Biochemist: The target is a bacterial glycosyltransferase family 25 protein.

Target sequence: MKIHAYIINLQHATKRWEHMRNNLESLGIPYTRIEAVYGDQLADPVEGYNEHKYNVLTGKVTNKREIGCYFSHMKAMEEFLKSDQPYALILEDDVTLPKEIEQLLASAIQHGKHWEMIRLTSSRNSTFLPFARLSENHELAYNLRVLKNTGAYFVNRHAARCCTTKMLPMCLPYDVALDRDWDYGFKTACIAPLPVKLEAEFPGQIPRAKRIYFYRATTFHLFHLLTWFERRFHRYRYLRDARTRRR

Starting nanobody, numbered sequentially along the chain: DVQLVESGGGLVQAGGSLRLSCAASGFTFSDYSMYWGRQAPGKGREWVSGISPGGDRTAYASSVKGRFTISRDNAKNTLYLQMNNLKPEDTALYYCARKQSPRPYDYGPMYWGQGTQVTVSS

The two are predicted to dock like this:
Amino acid sequence: MKIHAYIINLQHATKRWEHMRNNLESLGIPYTRIEAVYGDQLADPVEGYNEHKYNVLTGKVTNKREIGCYFSHMKAMEEFLKSDQPYALILEDDVTLPKEIEQLLASAIQHGKHWEMIRLTSSRNSTFLPFARLSENHELAYNLRVLKNTGAYFVNRHAARCCTTKMLPMCLPYDVALDRDWDYGFKTACIAPLPVKLEAEFPGQIPRAKRIYFYRATTFHLFHLLTWFERRFHRYRYLRDARTRRR
Amino acid sequence: DVQLVESGGGLVQAGGSLRLSCAASGFTFSDYSMYWGRQAPGKGREWVSGISPGGDRTAYASSVKGRFTISRDNAKNTLYLQMNNLKPEDTALYYCARKQSPRPYDYGPMYWGQGTQVTVSS
């Protein structure tokens, strides 16, 4: 089965585009380019963004480039849903796919009852609860610690519909919102160890947002503590369900 | 056809007030965020204010915050800008604008009206 990729890229980021094109073509993976939303050009008030809730939950002021990133992922999933394909590989333009990626994803599809999204990158380590072997070196797992970075992930149609219908208006950065899959009616797994490499040579395109210290000291911490408990509850429930379905 | 027709401009003394209107037709007005922009002589067009489709969220350029109030009447398909405490710097051609698409993540060039002239004398 050929897996189709959707690559989020800004038009003027030509080196990033060449990198992605070379990587995918060398692997024979068909792809569609998604023109990224450039957040600095979003007119205020930004439709589809809940600023107050974002400020309260994150303890940060609005960062329009984070909104551009969020909307770019919505565009990519909407384009996928216009096709009749059962799955999509969603990519940002600063990752490198390994040569075994199609084999890993084909193996993961055999366990499709246990996931609707598979995360493939993180800028931080996590603790993994494995539930299925994909190869000698990789397993499907549920993460107990947040996966930071949305540079590569694999979705079925159900997850894509959940994202485009239930994750608007935006109230969290995209990677934080995706970590809360239980809020949106889909189940997220990951491949452990994470198989897609983040490219350090490409500088980040989203500057750090200023903090709102009252919220950062109060509601932000409460939200993160709650999320820590919720993630464990849902990830262990997923694991139990995956093991029970064996008999 | 999308049509945006501004009115209510004129000559006013510094410190005075004007209320601009924008009559909208050719689309479902209540589905769209709406905006005011202005263009002073010899300068580029600048964003002034914006309002969400339901009217519950508004935003203002720092130069007009506290003096200007954007509002909308979805039953009359009309956008308003109440301008108080006008200054000579507010002299410009004022335009209303609509987003290209009602979808929040689908941004493109805006539709602009023809504009209404506001002149503030000292």

Structural biologist: Every structure and outcome here comes from computation, and none from measurement.

Biochemist: What does the first trial, R57F in the binder's CDR2, do?

Structural biologist: It comes out behind the starting design in the prediction. R57 lies against target P45 and hydrogen bonds to the backbone of target V46, both in a loop. With phenylalanine, the model cannot place the binder reliably, so there are no new contacts to explain the result. The starting design remains the current lead.

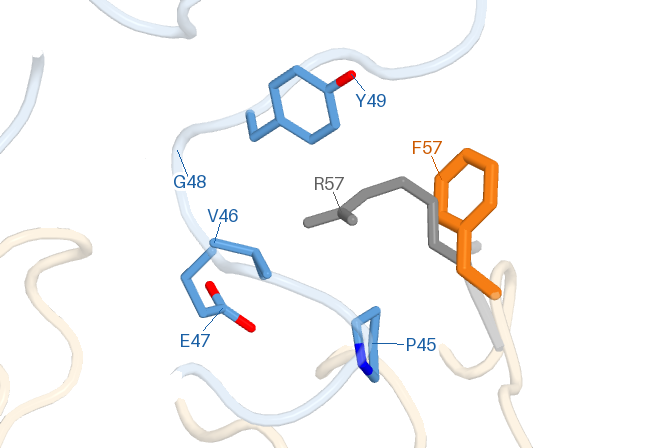
R57F near target P45, V46 and E47, with the old side chain gray, the new one orange and target residues blue. Each close-up shows one of several predicted models, with close polar atoms joined by dashes; the text counts only contacts that most of the models share.

Biochemist: And R57Q at the same position?

Structural biologist: The prediction is about level. Glutamine keeps the contact with target P45 but loses the bond to V46. Elsewhere, binder Y107 gains contact with target V37 and a hydrogen bond to the Y38 backbone. A flexible polar side chain seems adequate at 57 even without a charge. The current lead keeps R57.

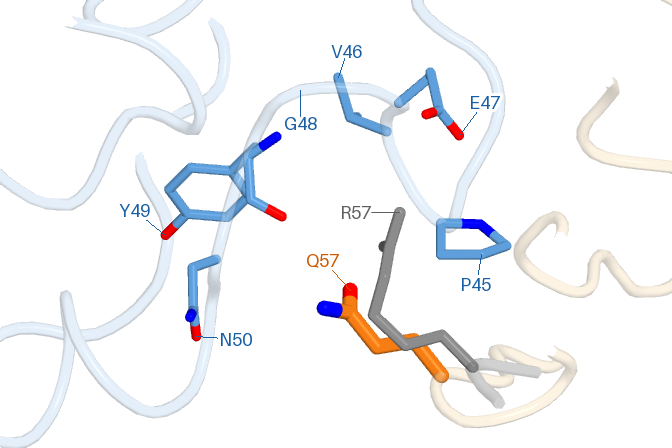
R57Q beside the target stretch from P45 to N50.

Biochemist: What about Y105W, in CDR3?

Structural biologist: It is predicted to bind better and becomes the current lead. Like tyrosine, tryptophan sits against target F71, M74, K75, E78 and L168 and hydrogen bonds to E78. Its larger ring plausibly covers this mostly helical patch more fully while still offering a hydrogen bond donor. Binder R103 also settles against target E78, and binder Y107 gains the same contacts as in the previous trial.

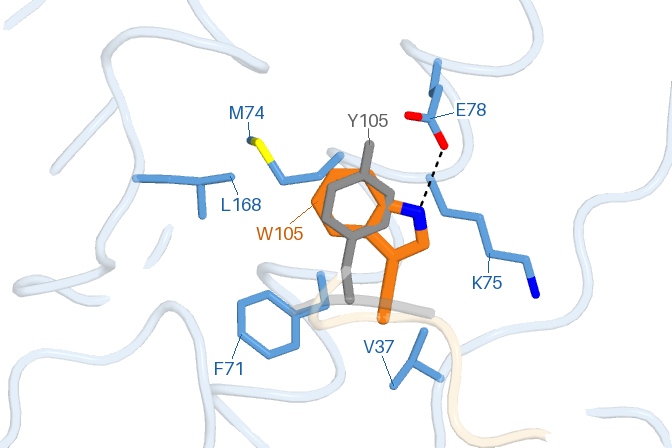
Y105W among target V37, F71, M74, K75, E78 and L168.

Biochemist: How does W105R fare?

Structural biologist: It falls far behind in the prediction, so W105 stays. The model finds no dependable binding arrangement. Arginine could in principle pair with target E78, but it is probably a poor substitute for a broad aromatic ring against the hydrophobic F71 and M74.

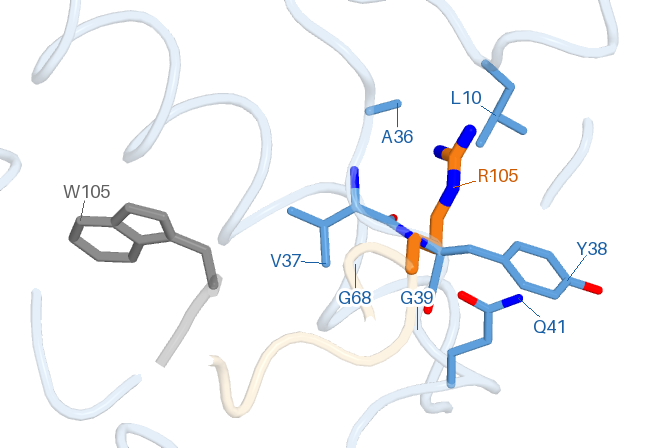
W105R, with the variant laid onto the earlier design's pose, shown with target L10, A36 to G39, Q41 and G68.

Biochemist: What happens with Y107F, further along CDR3?

Structural biologist: By the model, it is less likely to bind, and the current lead stands. Y107 touches target V37, Q41 and L42 and hydrogen bonds to the Y38 backbone. Phenylalanine, lacking the hydroxyl, keeps V37 and L42 but loses Q41 and the bond. A wholly nonpolar ring may be a poor match for this partly polar surface.

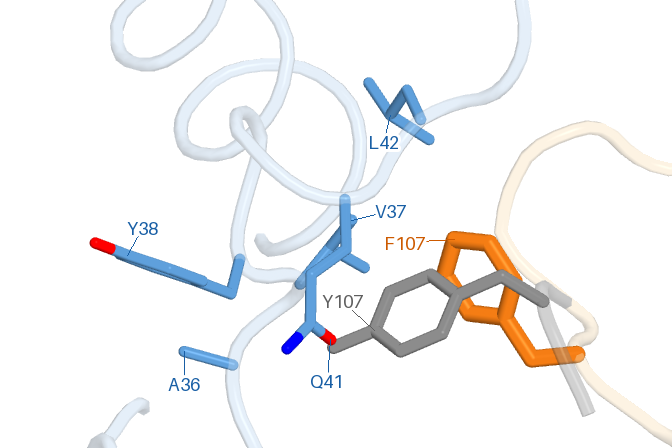
Y107F beside target V37, Y38, Q41 and L42.

Biochemist: And G50N, in CDR2?

Structural biologist: That replacement is predicted to bind worse, so G50 remains. Glycine only grazes target D44 and P45, and asparagine only grazes P45, but the neighbours rearrange. Binder Y35 loses target A43, and binder W47 and A59 lose target D44. New contacts from binder Y35, W47 and R57 to target E47, P45 and P169, respectively, apparently do not compensate. The added side chain may change how the target loop is seated.

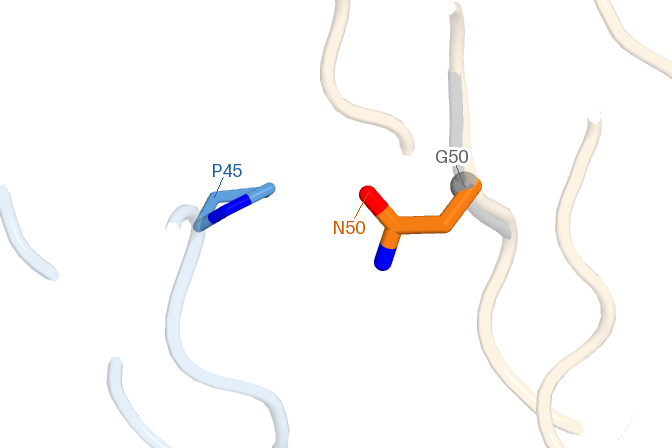
G50N near target P45, with the old binder laid onto the new pose.

Biochemist: What does I51H do next door?

Structural biologist: It comes out behind in the prediction and is not kept. Either residue makes only glancing contact with target P45. The losses lie in CDR3, where W105 leaves target L168 and Y107 loses its bond to the target Y38 backbone. This isoleucine usually points into a nanobody's core, so a polar ring might disturb the interface indirectly.

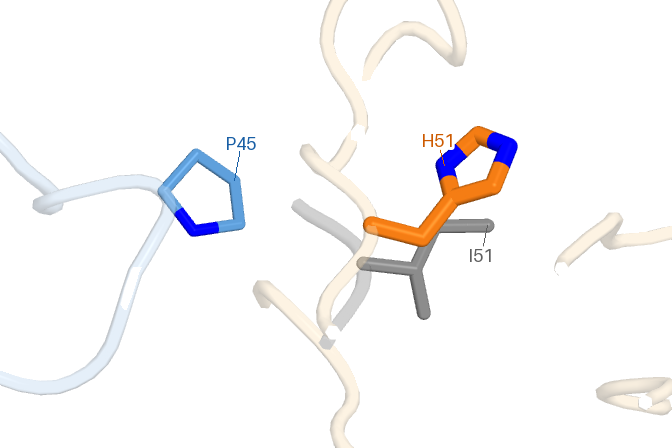
I51H with target P45.

Biochemist: How about R103H, in CDR3?

Structural biologist: The model makes it less likely to bind, so R103 stays. Arginine rests against target E78 and forms a salt bridge with it. Histidine keeps the contact but offers a hydrogen bond in place of the bridge, while binder W105 loses its own bond to E78. A shorter, mostly neutral side chain seems a poorer partner for this carboxylate.

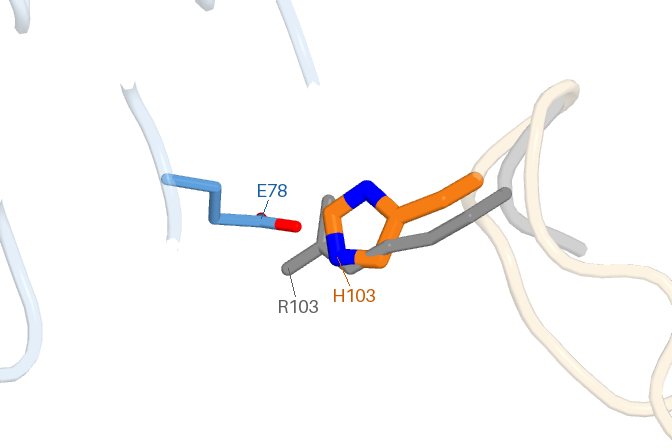
R103H beside target E78.

Biochemist: And R103K?

Structural biologist: Predicted binding is essentially unchanged. Lysine preserves both the contact and the salt bridge with target E78. Taken with histidine, this suggests that a positive charge on a long side chain matters more than arginine's particular shape. The current lead retains R103.

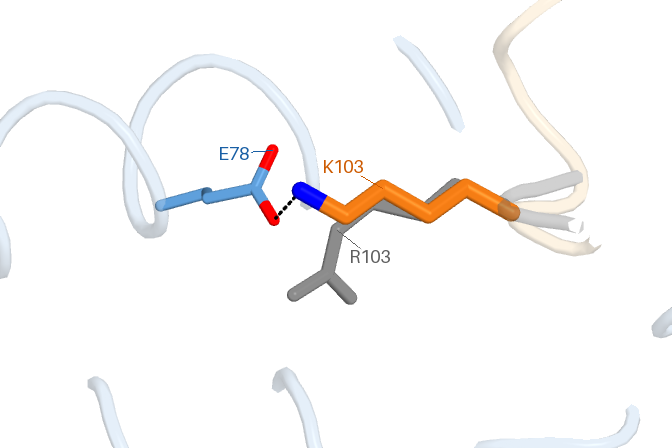
R103K beside target E78.

Biochemist: What comes of Y35I, in CDR1?

Structural biologist: It is predicted to bind far worse, and Y35 is kept. Tyrosine lies against target A43 and D44, whereas isoleucine makes no consistent contact with the target. The shorter, branched side chain probably cannot reach the loop that the ring supports.

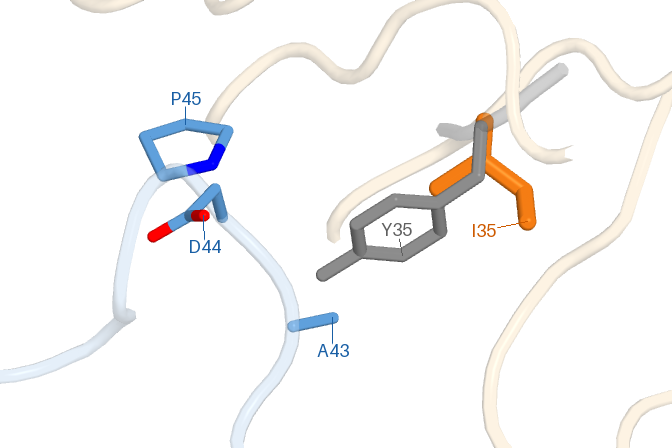
Y35I near target A43, D44 and P45.

Biochemist: What about S52L, in CDR2?

Structural biologist: This one comes out ahead in the prediction and joins W105 in the current lead. Serine only brushes target P45, while leucine fits against both P45 and E47. The proline ring and the glutamate's methylene groups offer nonpolar surface, which likely suits leucine. Binder W105 also gains target V37. The advantage comes despite binder S33 losing some contact with target E47, and binder R103 lying near the similarly charged target K82.

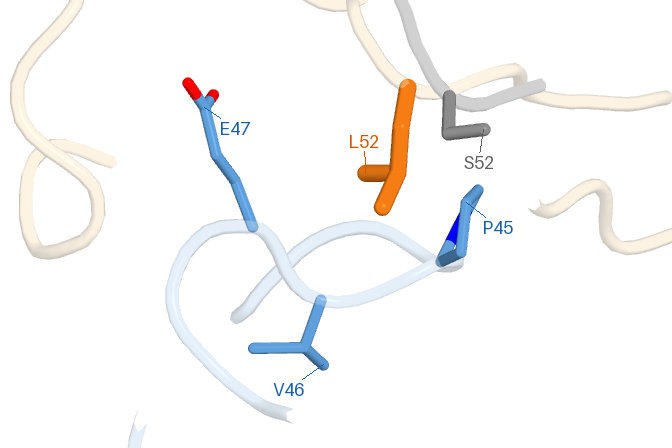
S52L alongside target P45, V46 and E47.

Biochemist: How does Y107T compare?

Structural biologist: It is more likely to bind, by the model, and is carried into the current lead. Threonine keeps target Q41 and L42 but gives up V37 and the bond to the Y38 backbone. Meanwhile, binder R57 regains its hydrogen bond to the target V46 backbone. The Y38 bond is therefore dispensable, and its loss alone is an incomplete account of Y107F. A compact side chain with a hydroxyl may let the binder settle more comfortably, though the local contacts do not explain the gain.

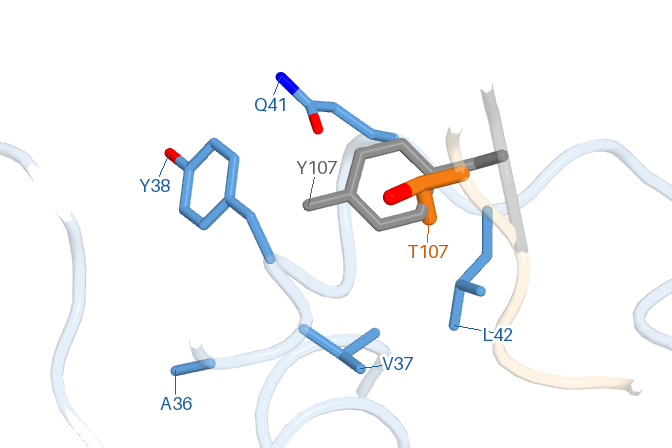
Y107T beside target V37, Y38, Q41 and L42.

Biochemist: What is the effect of W105N?

Structural biologist: The prediction puts it far behind, so it is dropped. In the current lead, W105 spans target F71, M74, K75 and E78 and hydrogen bonds to E78. Asparagine retains only F71. Binder R103 also loses some contact with target E78, and binder P104 parts from target G48 and F71. The large ring appears to anchor this whole stretch of CDR3.

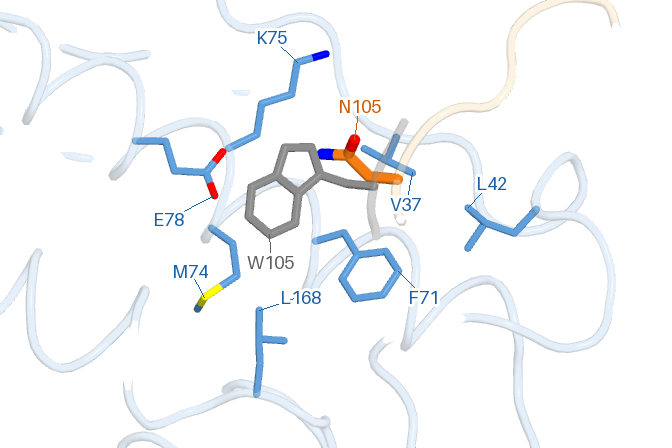
W105N among target F71, M74, K75, E78 and L168.

Biochemist: And W105Y, restoring the starting residue?

Structural biologist: It is predicted to bind worse, and tryptophan stays. Tyrosine touches target V37, F71, M74 and K75 and still hydrogen bonds to E78. However, neither it nor binder R103 fits as closely against E78, and binder P104 loses target F71. Both directions of this swap thus favor tryptophan, plausibly for its larger surface.

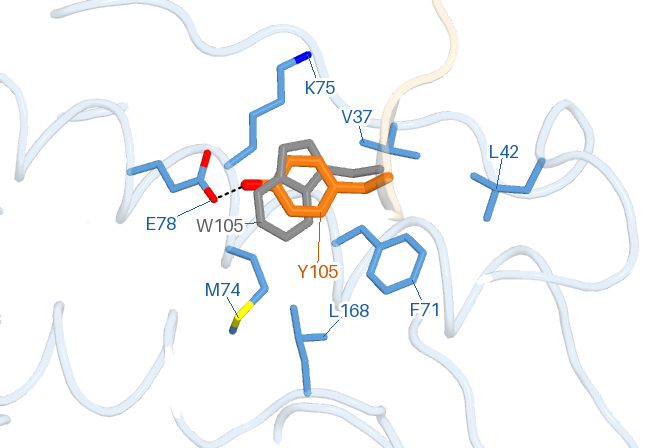
W105Y among target V37, F71, M74, K75 and E78.

Biochemist: What does G50W do in CDR2?

Structural biologist: By the model it is far less likely to bind, so glycine is retained. Tryptophan makes real contact with target P45, which glycine only skims. But binder Y35, W47 and L52 lose target A43, D44 and P45, respectively. As with asparagine, a side chain here seems to take up room that the target loop needs.

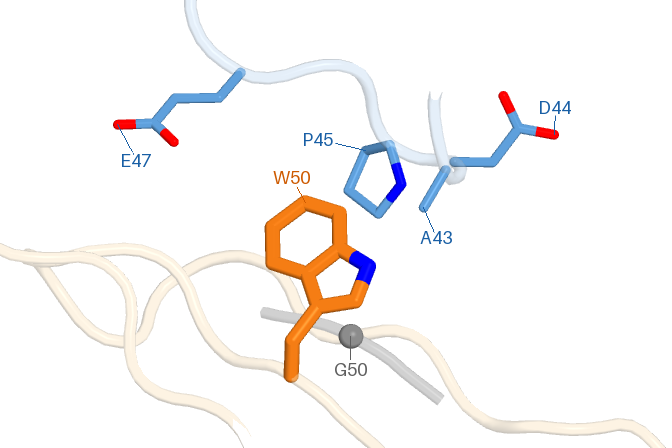
G50W near target A43, D44, P45 and E47.

Biochemist: And S33H, in CDR1?

Structural biologist: It ranks behind the current lead in the prediction and is not adopted. Serine hydrogen bonds to target E47. Histidine instead bonds to the backbone of target D44 and P45 and leans on P45, while binder R57 loses its bond to the target V46 backbone. The new interactions seem to be worth less than those they displace.

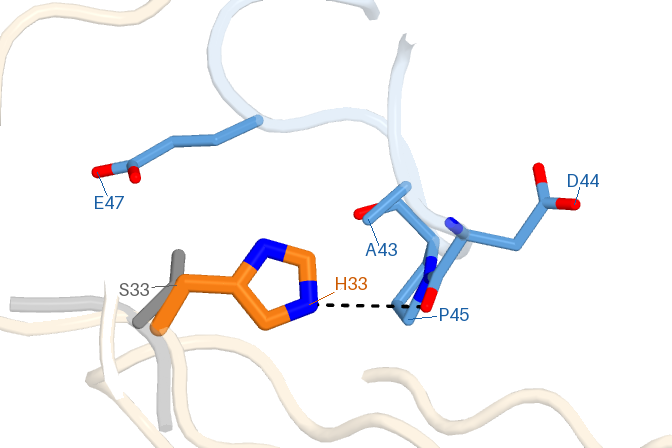
S33H near target A43, D44, P45 and E47.

Biochemist: Which design is best overall?

Structural biologist: The one carrying S52L+Y105W+Y107T. It comes out far ahead of the start in the prediction, and its interface is modelled with confidence.

Its sequence: DVQLVESGGGLVQAGGSLRLSCAASGFTFSDYSMYWGRQAPGKGREWVSGILPGGDRTAYASSVKGRFTISRDNAKNTLYLQMNNLKPEDTALYYCARKQSPRPWDTGPMYWGQGTQVTVSS

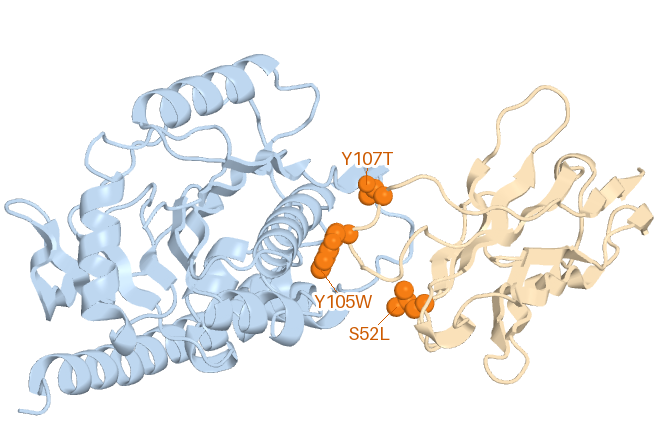
The whole final complex, with the target pale blue, the binder pale orange and the side chains of S52L+Y105W+Y107T as orange spheres.

Biochemist: So what does this target want from a binder?

Structural biologist: Against the target helix bearing F71, M74, K75 and E78, the predictions favor a large aromatic hydrogen bond donor at binder position 105, with tryptophan the best of those tried. Beside it, they favor arginine or lysine at 103 to pair with target E78, while binder P104 touches both the helix and the neighbouring loop. At 107, compact threonine is preferred against target Q41 and L42.

Along the target loop from A43 to Y49, they favor tyrosine at binder position 35, hydrophobic leucine at 52, small polar serine at 33 and glycine at 50 to leave room. Arginine or glutamine serves at 57. Binder W47, P53 and A59 also line this loop, and binder K99 forms a salt bridge with target E47, though no trial tests those positions.

The predictions argue most strongly against arginine or asparagine at binder position 105, isoleucine at 35 and bulk at 50. They also disfavor phenylalanine at 57 or 107 and histidine at 33, 51 or 103.